# Redesigning a nanobody against a phage-type head-tail adaptor protein

The target was a head-tail adaptor protein from Erythrobacteraceae, possibly one domain of it. Proteins of this family help join the head of a tailed phage to its tail. The binder was a nanobody, numbered sequentially along the chain shown. Every structure and every binding effect described here was computed, not measured in a laboratory.

Target sequence: MDGAAARDRKIVFRSNEPTESPTGEMVPDPGEPFATAMASVNYGKASERRQAGADSAEATATARVLSTEKTRAINADHIAELDEATWNVAGNVPWGRRHRDITLVRRA

Starting nanobody: EVQLVESGGGVVQPGGSLRLSCVASRITSRLHMMAWYRQTPGNQRDWLATISLSGNAFYADSVKGRFTVSRDNAKNTVYLQMNSLRPEDTALYYCRDLNFGYWGQGTLVTVSS

The predicted pose of the binder on its target:
């Protein structure tokens, strides 16, 4: 229940501020990684619940990471790279005294 | 499938105003960085405005001062307020999710005298 699976996934967080493209439009421009962490990841899968949003157009995940100055600074303007996919950051709350739960959302 | 749905288009006289809305179907997560574009017949889509999640807005010079992009995150809705409309603003207007690249199907605005 712990051991090798505790925090075995790498997650990379980047800023995502708009910048001016060569054609003059303001578009997302992910910055350099500002935080990289090892995470324990739980995907928001439907359990045996009846008809609960299993066919939603969204996928969710929670990444539990150590609480550090950098991981406490993660917010909804950031994006994350996890499992070769890009996720929007949707939340960042404490878990216990030493961890953060980072909520991630992408299209399913 | 996620779809962005624009609404609020219609026919208006020059000098008039319209407010467009954009919502997403089949999602509950907050829309993130969003943009408005328009397409006139025979032309490529033109960028009009971008709005960040926190509400910072950026505009193309052609609409600056006449159009305002805004959002209501409680309703998960992005708006384009268009004032002082001119015949050359006649176009199909699209919203776009910039983080994932999704487009809406568009809402038609016709400005005719």
């Amino acid at each position: 229940m712990d051991g090798a699976a505790a925090r075995d996934r790498k997650i990379v967080f980047r800023s995502n501020e708009p910048t001016e493209s060569p054609t003059g439009e303001m578009v997302p421009d992910p910055g350099e990684p500002f935080a990289t962490a090892m995470a324990s990841v739980n995907y928001g899968k439907a359990s045996e619940r009846r008809q609960a949003g299993a066919d939603s157009a969204e996928a969710t995940a929670t990444a539990r990471v150590l609480s550090t100055e950098k991981t406490r600074a993660i917010n909804a303007d950031h994006i994350a790279e996890l499992d070769e996919a890009t996720w929007n950051v949707a939340g960042n709350v404490p878990w216990g005294r030493r961890h953060r739960d980072i909520t991630l959302v992408r299209r399913a | 499938e996620v779809q962005l749905v624009e609404s609020g288009g219609g026919v208006v006289q020059p000098g008039g105003s319209l407010r467009l809305s954009c919502v997403a179907s089949r999602i509950t997560s907050r829309l993130h960085m969003m943009a408005w574009y328009r397409q006139t017949p025979g032309n490529q889509r033109d960028w009009l405005a971008t709005i960040s999640l926190s509400g910072n807005a950026f505009y193309a010079d052609s609409v600056k001062g006449r159009f305002t992009v805004s959002r209501d995150n409680a309703k998960n809705t992005v708006y384009l307020q268009m004032n002082s409309l001119r015949p050359e603003d006649t176009a199909l207007y699209y919203c776009r999710d910039l983080n994932f690249g999704y487009w809406g199907q568009g809402t038609l605005v016709t400005v005719s005298s």

## The site and the starting interface

The target offered a mixed surface, mostly strands edged by loops. One part was largely nonpolar: P18, M26, V27 and P28, with the acidic E25 beside them. Another held N88, V89 and A90, near loop residues A76 and D77. A third was strongly charged, with E58, R106 and R107.

In the starting model, the binder's CDR1 met target residues D55, A57, E58, A76 and N88, while its M33 reached P18 and P28. CDR2 placed T50 and F58 at M26 and L53 at A76. In CDR3, L98 lay on P28, N99 hydrogen-bonded to N16 and N88, and F100 packed against N88, R106 and R107. This was the first template.

## R26->N / M33->R

Both mutations fell in CDR1. R26 hydrogen-bonded to the backbone of target D55 and shared a backbone-backbone hydrogen bond with A57; M33 packed on P18 and P28. The variant was predicted to weaken binding greatly, and the template stayed. The model found no dependable placement, so there were no new contacts to read. A likely factor was the charge R33 would bring to a nonpolar patch.

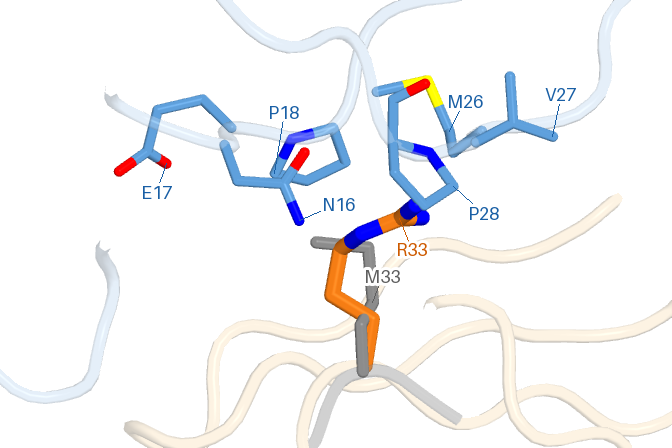
Close-up of M33->R laid onto the earlier pose, near target residues P18, M26, V27 and P28; old side chain gray, new one orange, target residues blue. Dashes in these pictures mark polar contacts in a single prediction; the text counts only contacts that most of the models share.

## F58->K / F100->R

F58, in CDR2, packed on target P18 and M26. F100, in CDR3, covered N88, R106 and R107. With both replaced by basic residues, predicted affinity decreased sharply; the template was retained. Again the binding pose was unreliable. R100 would probably have been repelled by the target's two arginines, and K58 would have swapped an aromatic ring for a charge beside P18 and M26.

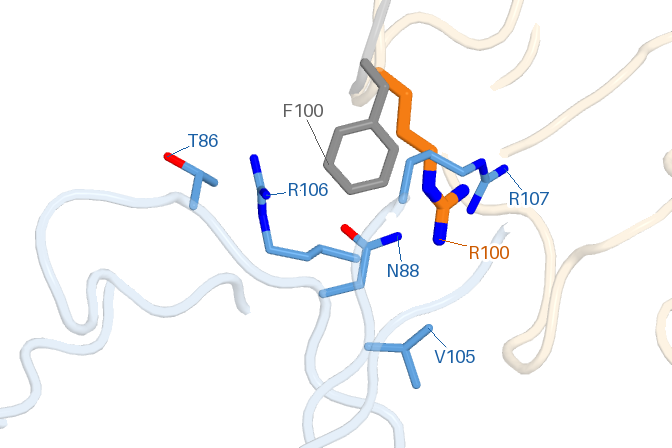
Close-up of F100->R laid onto the earlier pose, with target residues N88, V105, R106 and R107.

## T28->K / F100->K

T28 made two hydrogen bonds to target E58, one from its backbone and one from its side chain. F100 was the same aromatic contact with N88, R106 and R107. The modelled interface deteriorated badly, and the template did not change. No trustworthy pose emerged. Although K28 might have been attracted to E58, K100 would have faced R106 and R107 with like charge, a plausible problem.

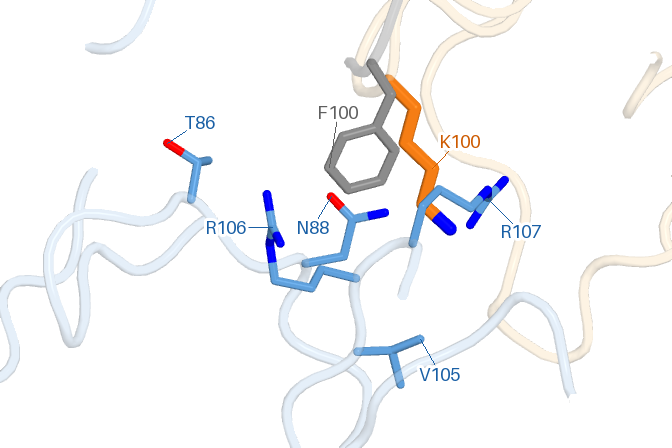
Close-up of F100->K laid onto the earlier pose, with target residues N88, V105, R106 and R107.

## S29->F / H32->L

S29 hydrogen-bonded to target E58 through both backbone and side chain, and packed on V105. H32 hydrogen-bonded to the backbone of A76 and packed on N88. Predicted affinity was essentially unchanged, so the template was kept. F29 held no lasting contact and L32 only grazed N88, but neighboring L31 now packed on N88 and A90, and Y102 hydrogen-bonded to R107. These gains may have offset the losses.

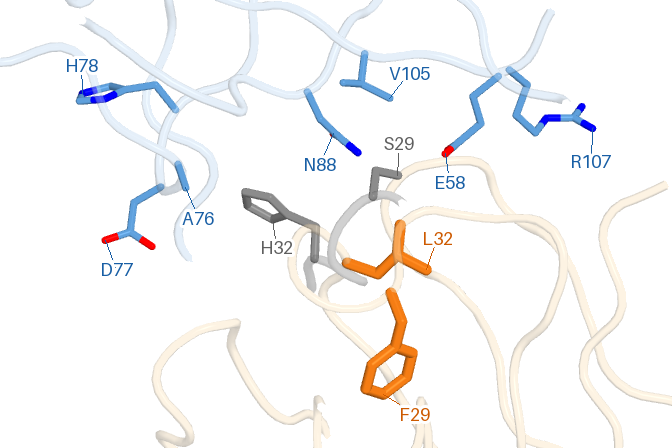
Close-up of S29->F and H32->L, with target residues E58, A76, N88 and V105.

## T28->D / N99->D

T28 was hydrogen-bonded to target E58 as before, and N99 to N16 and N88. The variant was much less likely to bind, by the model, and the template remained in place. Its pose could not be relied on. D28 would have put a negative charge near E58, where repulsion seems likely; the share due to N99->D is unknown.

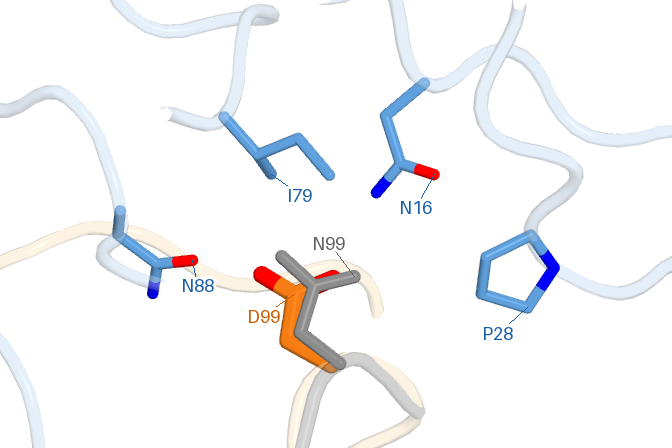
Close-up of N99->D laid onto the earlier pose, with target residues N16, P28, I79 and N88.

## T50->P / S54->K

T50 hydrogen-bonded to the backbone of target M26 and packed on that residue. S54, in the same CDR2, made only slight contact with D77. Together the mutations were predicted to weaken binding severely; the template carried on. The model lacked confidence in any placement. Proline has no hydroxyl to replace threonine's hydrogen bond, which may have contributed.

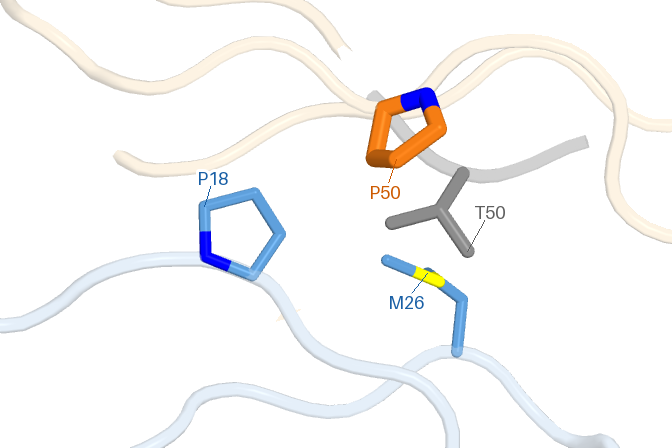
Close-up of T50->P, with target residues P18 and M26.

## R26->W / F58->T

R26 held the backbone of target D55 and paired, backbone to backbone, with A57. F58 packed on P18 and M26. Predicted affinity decreased by a large margin, leaving the template as it was. No firm pose was available for comparison. T58 is much smaller than phenylalanine and would probably have covered less of P18 and M26; the pair cannot show how much R26->W mattered.

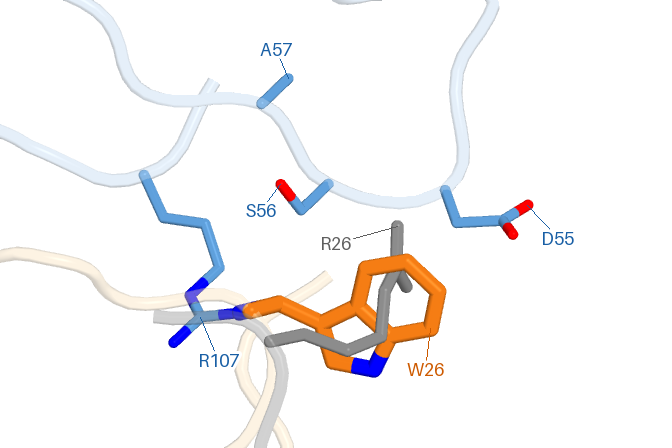
Close-up of R26->W, with target residues D55, S56, A57 and R107.

## S52->T / F58->Y

S52 had no steady contact with the target, while F58 packed on P18 and M26. The modelled interface improved, and both mutations passed into the template. T52 now packed on P18, and Y58 kept both of phenylalanine's contacts. Threonine's extra methyl group probably added some nonpolar cover, while tyrosine preserved the ring.

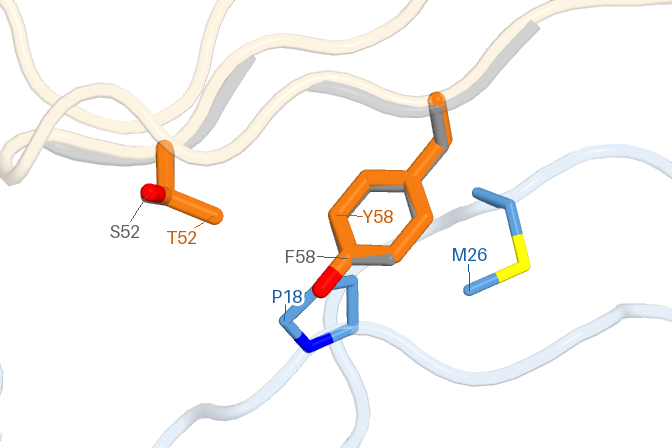
Close-up of S52->T and F58->Y, with target residues P18 and M26.

## F100->Q / Y102->W

F100 packed on target N88, R106 and R107, and Y102 on R107. The variant was predicted to weaken binding, though not as drastically as the unplaced ones, and the template held. Q100 only brushed T86, N88, R106 and R107, while W102 still packed on R107. R26 also lost its contact with D55. The loss of an aromatic surface at position 100 was a likely contributor.

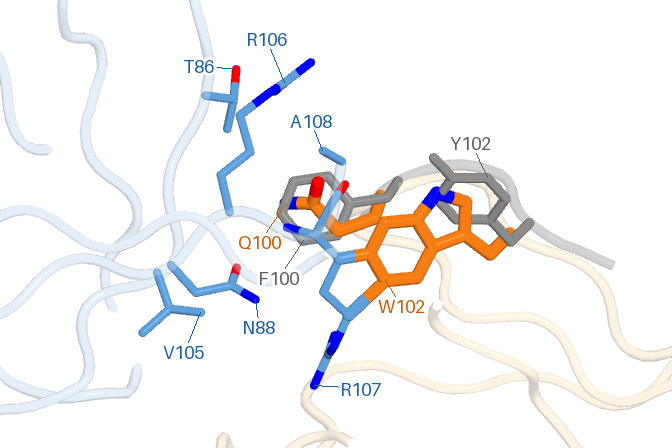
Close-up of F100->Q and Y102->W, with target residues N88, V105, R106 and R107.

## H32->Y / G101->Q

In the current template H32 packed on target N88, and G101 had no steady contact. This variant was more likely to bind, by the model, and both mutations were carried forward. Y32 packed on N88, V89 and V105 and hydrogen-bonded to the backbone of V89. Q101 barely met R107. N99 gained packing on N88, and F100 on E58, while T28 lost its backbone hydrogen bond to E58. Tyrosine's larger aromatic surface probably helped.

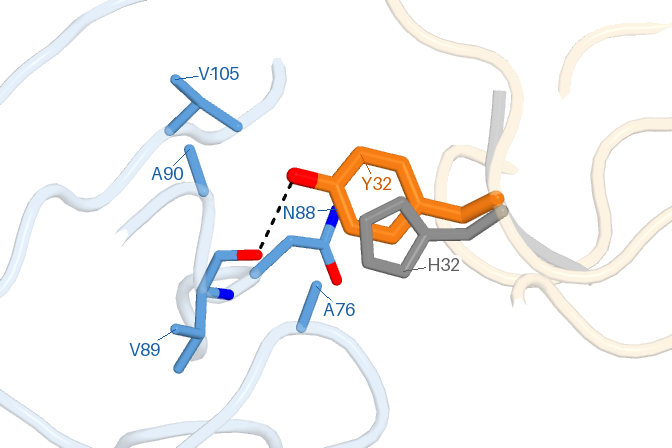
Close-up of H32->Y, with target residues A76, N88, V89, A90 and V105.

## T50->E / Y102->W

T50 hydrogen-bonded to the backbone of target M26, and Y102 packed on R107. The modelled interface deteriorated greatly, so the template was unchanged. The pose was too uncertain to assign contacts. E50 would have been a larger, charged replacement in a largely nonpolar area that also contains acidic E25, which may explain part of the drop.

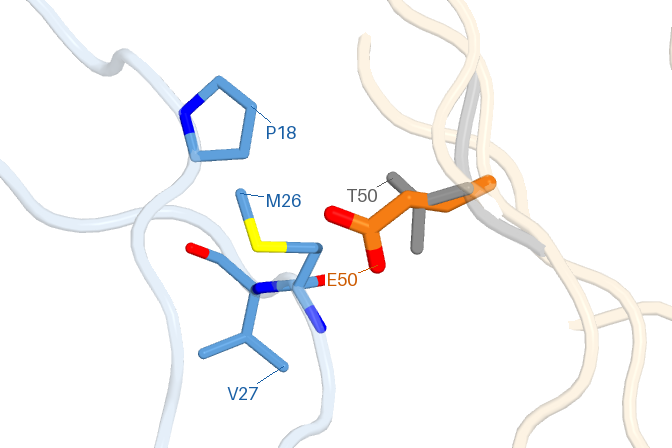
Close-up of T50->E laid onto the earlier pose, with target residues P18, M26 and V27.

## Y32->D / T52->D

Y32 packed on target N88, V89 and V105 and hydrogen-bonded to the backbone of V89; T52 packed on P18. Predicted affinity fell steeply, and the template was preserved. The model could not place the variant convincingly. Both aspartates would have exchanged contact surface for negative charge, a probable cost next to V89, V105 and P18.

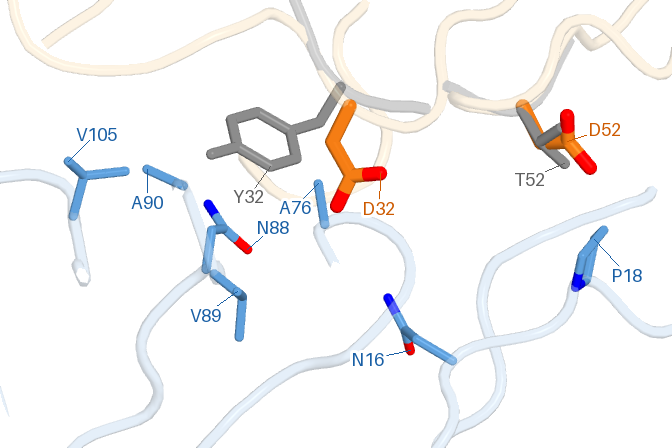
Close-up of Y32->D and T52->D laid onto the earlier pose, with target residues P18, N88, V89 and V105.

## Y32->Q / L98->V

Y32 again supplied packing and a hydrogen bond at target V89, while L98 packed on P28. The variant was predicted to bind far more weakly; neither mutation was adopted. Q32 kept the hydrogen bond to V89's backbone and the packing on N88, but not the packing on V89 or V105. V98 stayed on P28. Losing the ring at position 32 was plausibly costly, even with that hydrogen bond intact.

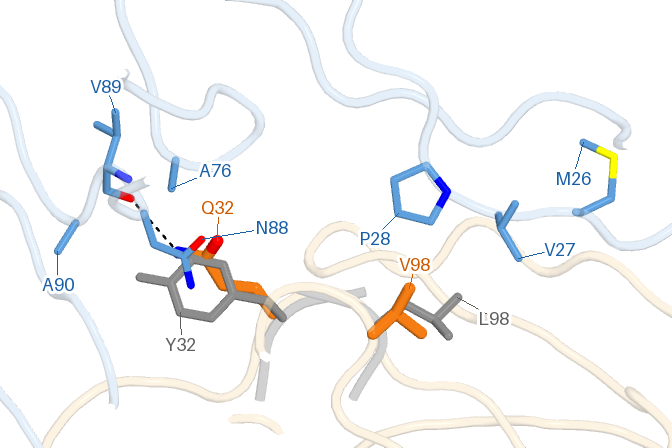
Close-up of Y32->Q and L98->V, with target residues P28, N88, V89 and A90.

## L98->M / Y58->V

L98 packed on target P28, and Y58 on P18 and M26. Predicted affinity decreased markedly, and the template stood. M98 reached both V27 and P28, and R96 gained a salt bridge with E25, yet V58 touched only M26. F100 gained N88 but lost E58 and R107. The smaller, nonaromatic V58 may have left P18 poorly covered.

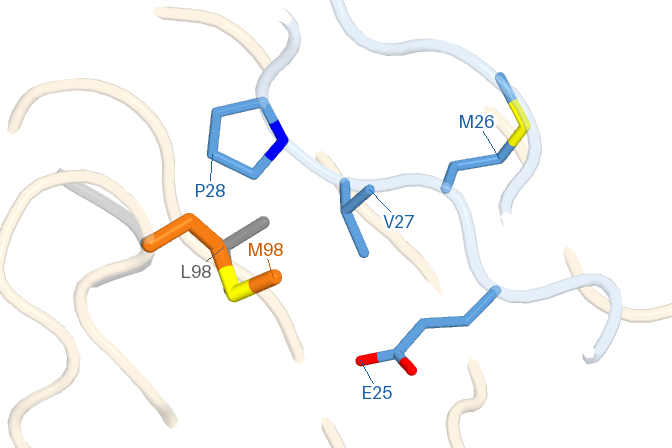
Close-up of L98->M, with target residues E25, M26, V27 and P28.

## I27->Y / L53->A

I27 had no steady target contact in this template; L53 packed on A76. The variant was predicted to strengthen binding, and both mutations joined the template. A53 packed on A76 and D77, and its backbone hydrogen-bonded to D77, as did that of S54. Y32 also gained A76, while R30 lost its hydrogen bond to A90's backbone. Y27 only skimmed A54 and E58. The smaller alanine may have allowed a closer fit at the A76-D77 loop.

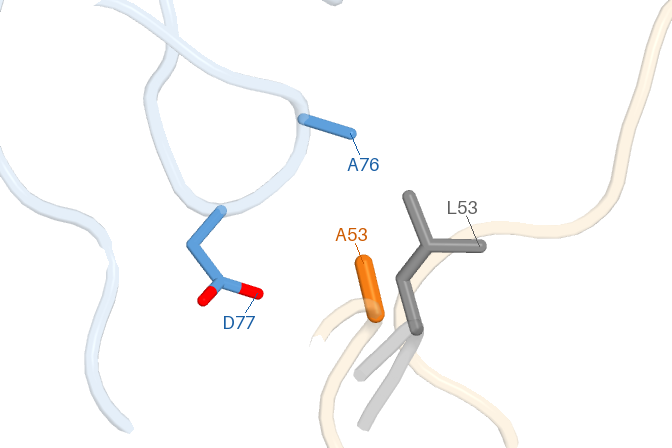
Close-up of L53->A, with target residues A76 and D77.

## Y32->P / R96->Y

Y32 now packed on target A76, N88 and V89, besides its hydrogen bond to V89's backbone. R96 had only marginal contact with E25. The modelled interface deteriorated, and the template was kept. P32 hardly reached N88, and Y96 made no steady contact. T28 regained both hydrogen bonds to E58, but this evidently did not compensate. Proline's lack of an aromatic ring was a likely weakness.

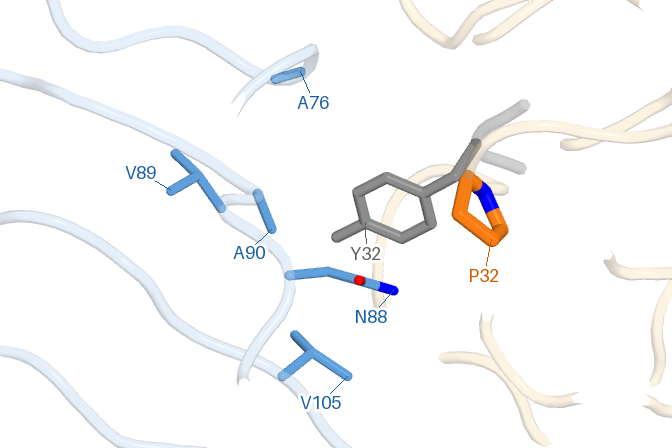
Close-up of Y32->P, with target residues A76, N88, V89, A90 and V105.

## Y32->F / S54->V

Y32 had the same packing and hydrogen bond as in the previous comparison. S54 hydrogen-bonded to target D77 through both backbone and side chain. Binding was predicted to be about as strong as before, so the template did not move. F32 packed on N88, V89 and A90; V54 packed on N75 and D77 and kept its backbone hydrogen bond. Retained aromatic surface probably made up for the lost hydroxyl at position 32.

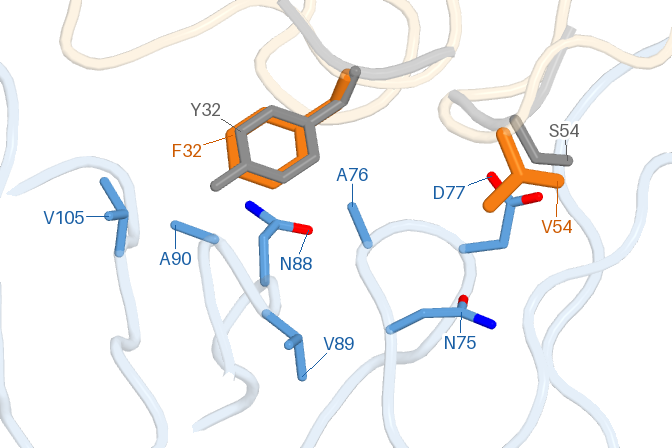
Close-up of Y32->F and S54->V, with target residues A76, D77, N88, V89 and A90.

## L98->M / Y102->R

L98 packed on target P28. Y102 hydrogen-bonded to E58 and packed on R107. The model saw no meaningful change in affinity, and the template was left alone. M98 packed on V27 and P28, while R102 formed a salt bridge with E58 and hydrogen-bonded to the backbone of S56. Y32, however, lost its hydrogen bond to V89's backbone. The attraction between R102 and E58 may have balanced the lost tyrosine contacts.

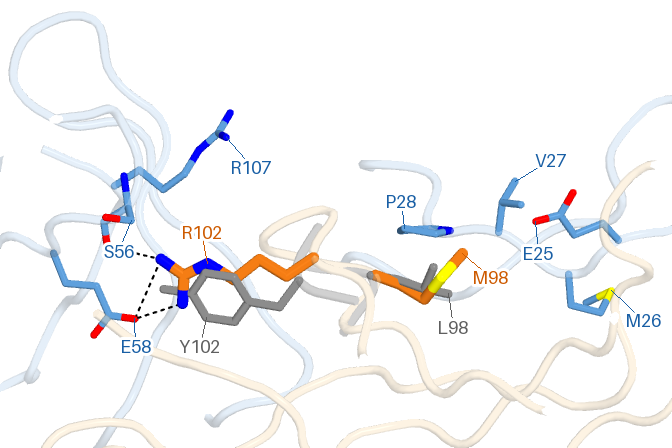
Close-up of L98->M and Y102->R, with target residues V27, P28, S56, E58 and R107.

## The best design

The best design was the last template, carrying I27->Y, H32->Y, S52->T, L53->A, F58->Y and G101->Q. It was predicted to bind far more strongly than the starting nanobody, in a pose the model held with confidence.

Final nanobody: EVQLVESGGGVVQPGGSLRLSCVASRYTSRLYMMAWYRQTPGNQRDWLATITASGNAYYADSVKGRFTVSRDNAKNTVYLQMNSLRPEDTALYYCRDLNFQYWGQGTLVTVSS

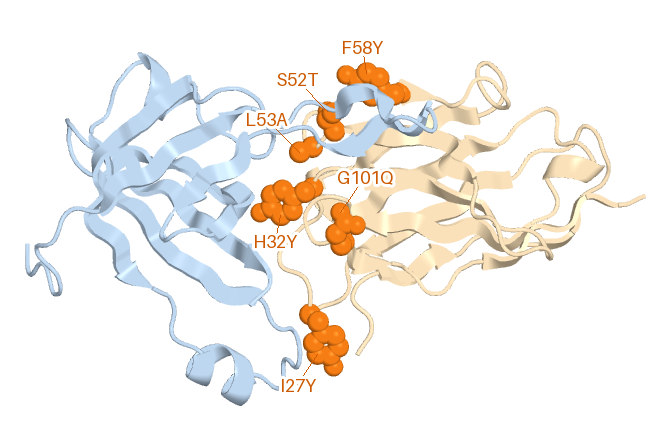
The whole final complex, target pale blue and binder pale orange, with side chains that differ from the start shown as orange spheres.

## What this target wants from a binder

The predictions favor an aromatic side chain at binder position 32, over target N88 and V89. Tyrosine and phenylalanine scored alike, whereas aspartate, glutamine and proline all came with losses, each alongside a second mutation. Position 58 also favors an aromatic residue against P18 and M26: lysine, threonine and valine all appeared in much weaker variants. At position 100, phenylalanine suits the surface around N88, R106 and R107; positive charge there looks especially risky.

Near M26, threonine at position 50 is favored over proline or glutamate. T52 and M33 suit the nonpolar ground at P18, where introduced charge accompanied large losses. A small alanine at position 53 appears to fit A76 and D77, though its gain came together with I27->Y. Position 54 seems to tolerate serine or valine, and position 98 may accept methionine in place of leucine on P28.

At E58, both charged replacements for T28 fell in failed pairs, so its small, neutral side chain is the safer choice. Position 102 is less settled: arginine held level, while tryptophan appeared only in losing pairs. Because every variant combined two mutations, these preferences are best taken as predictions to test one at a time.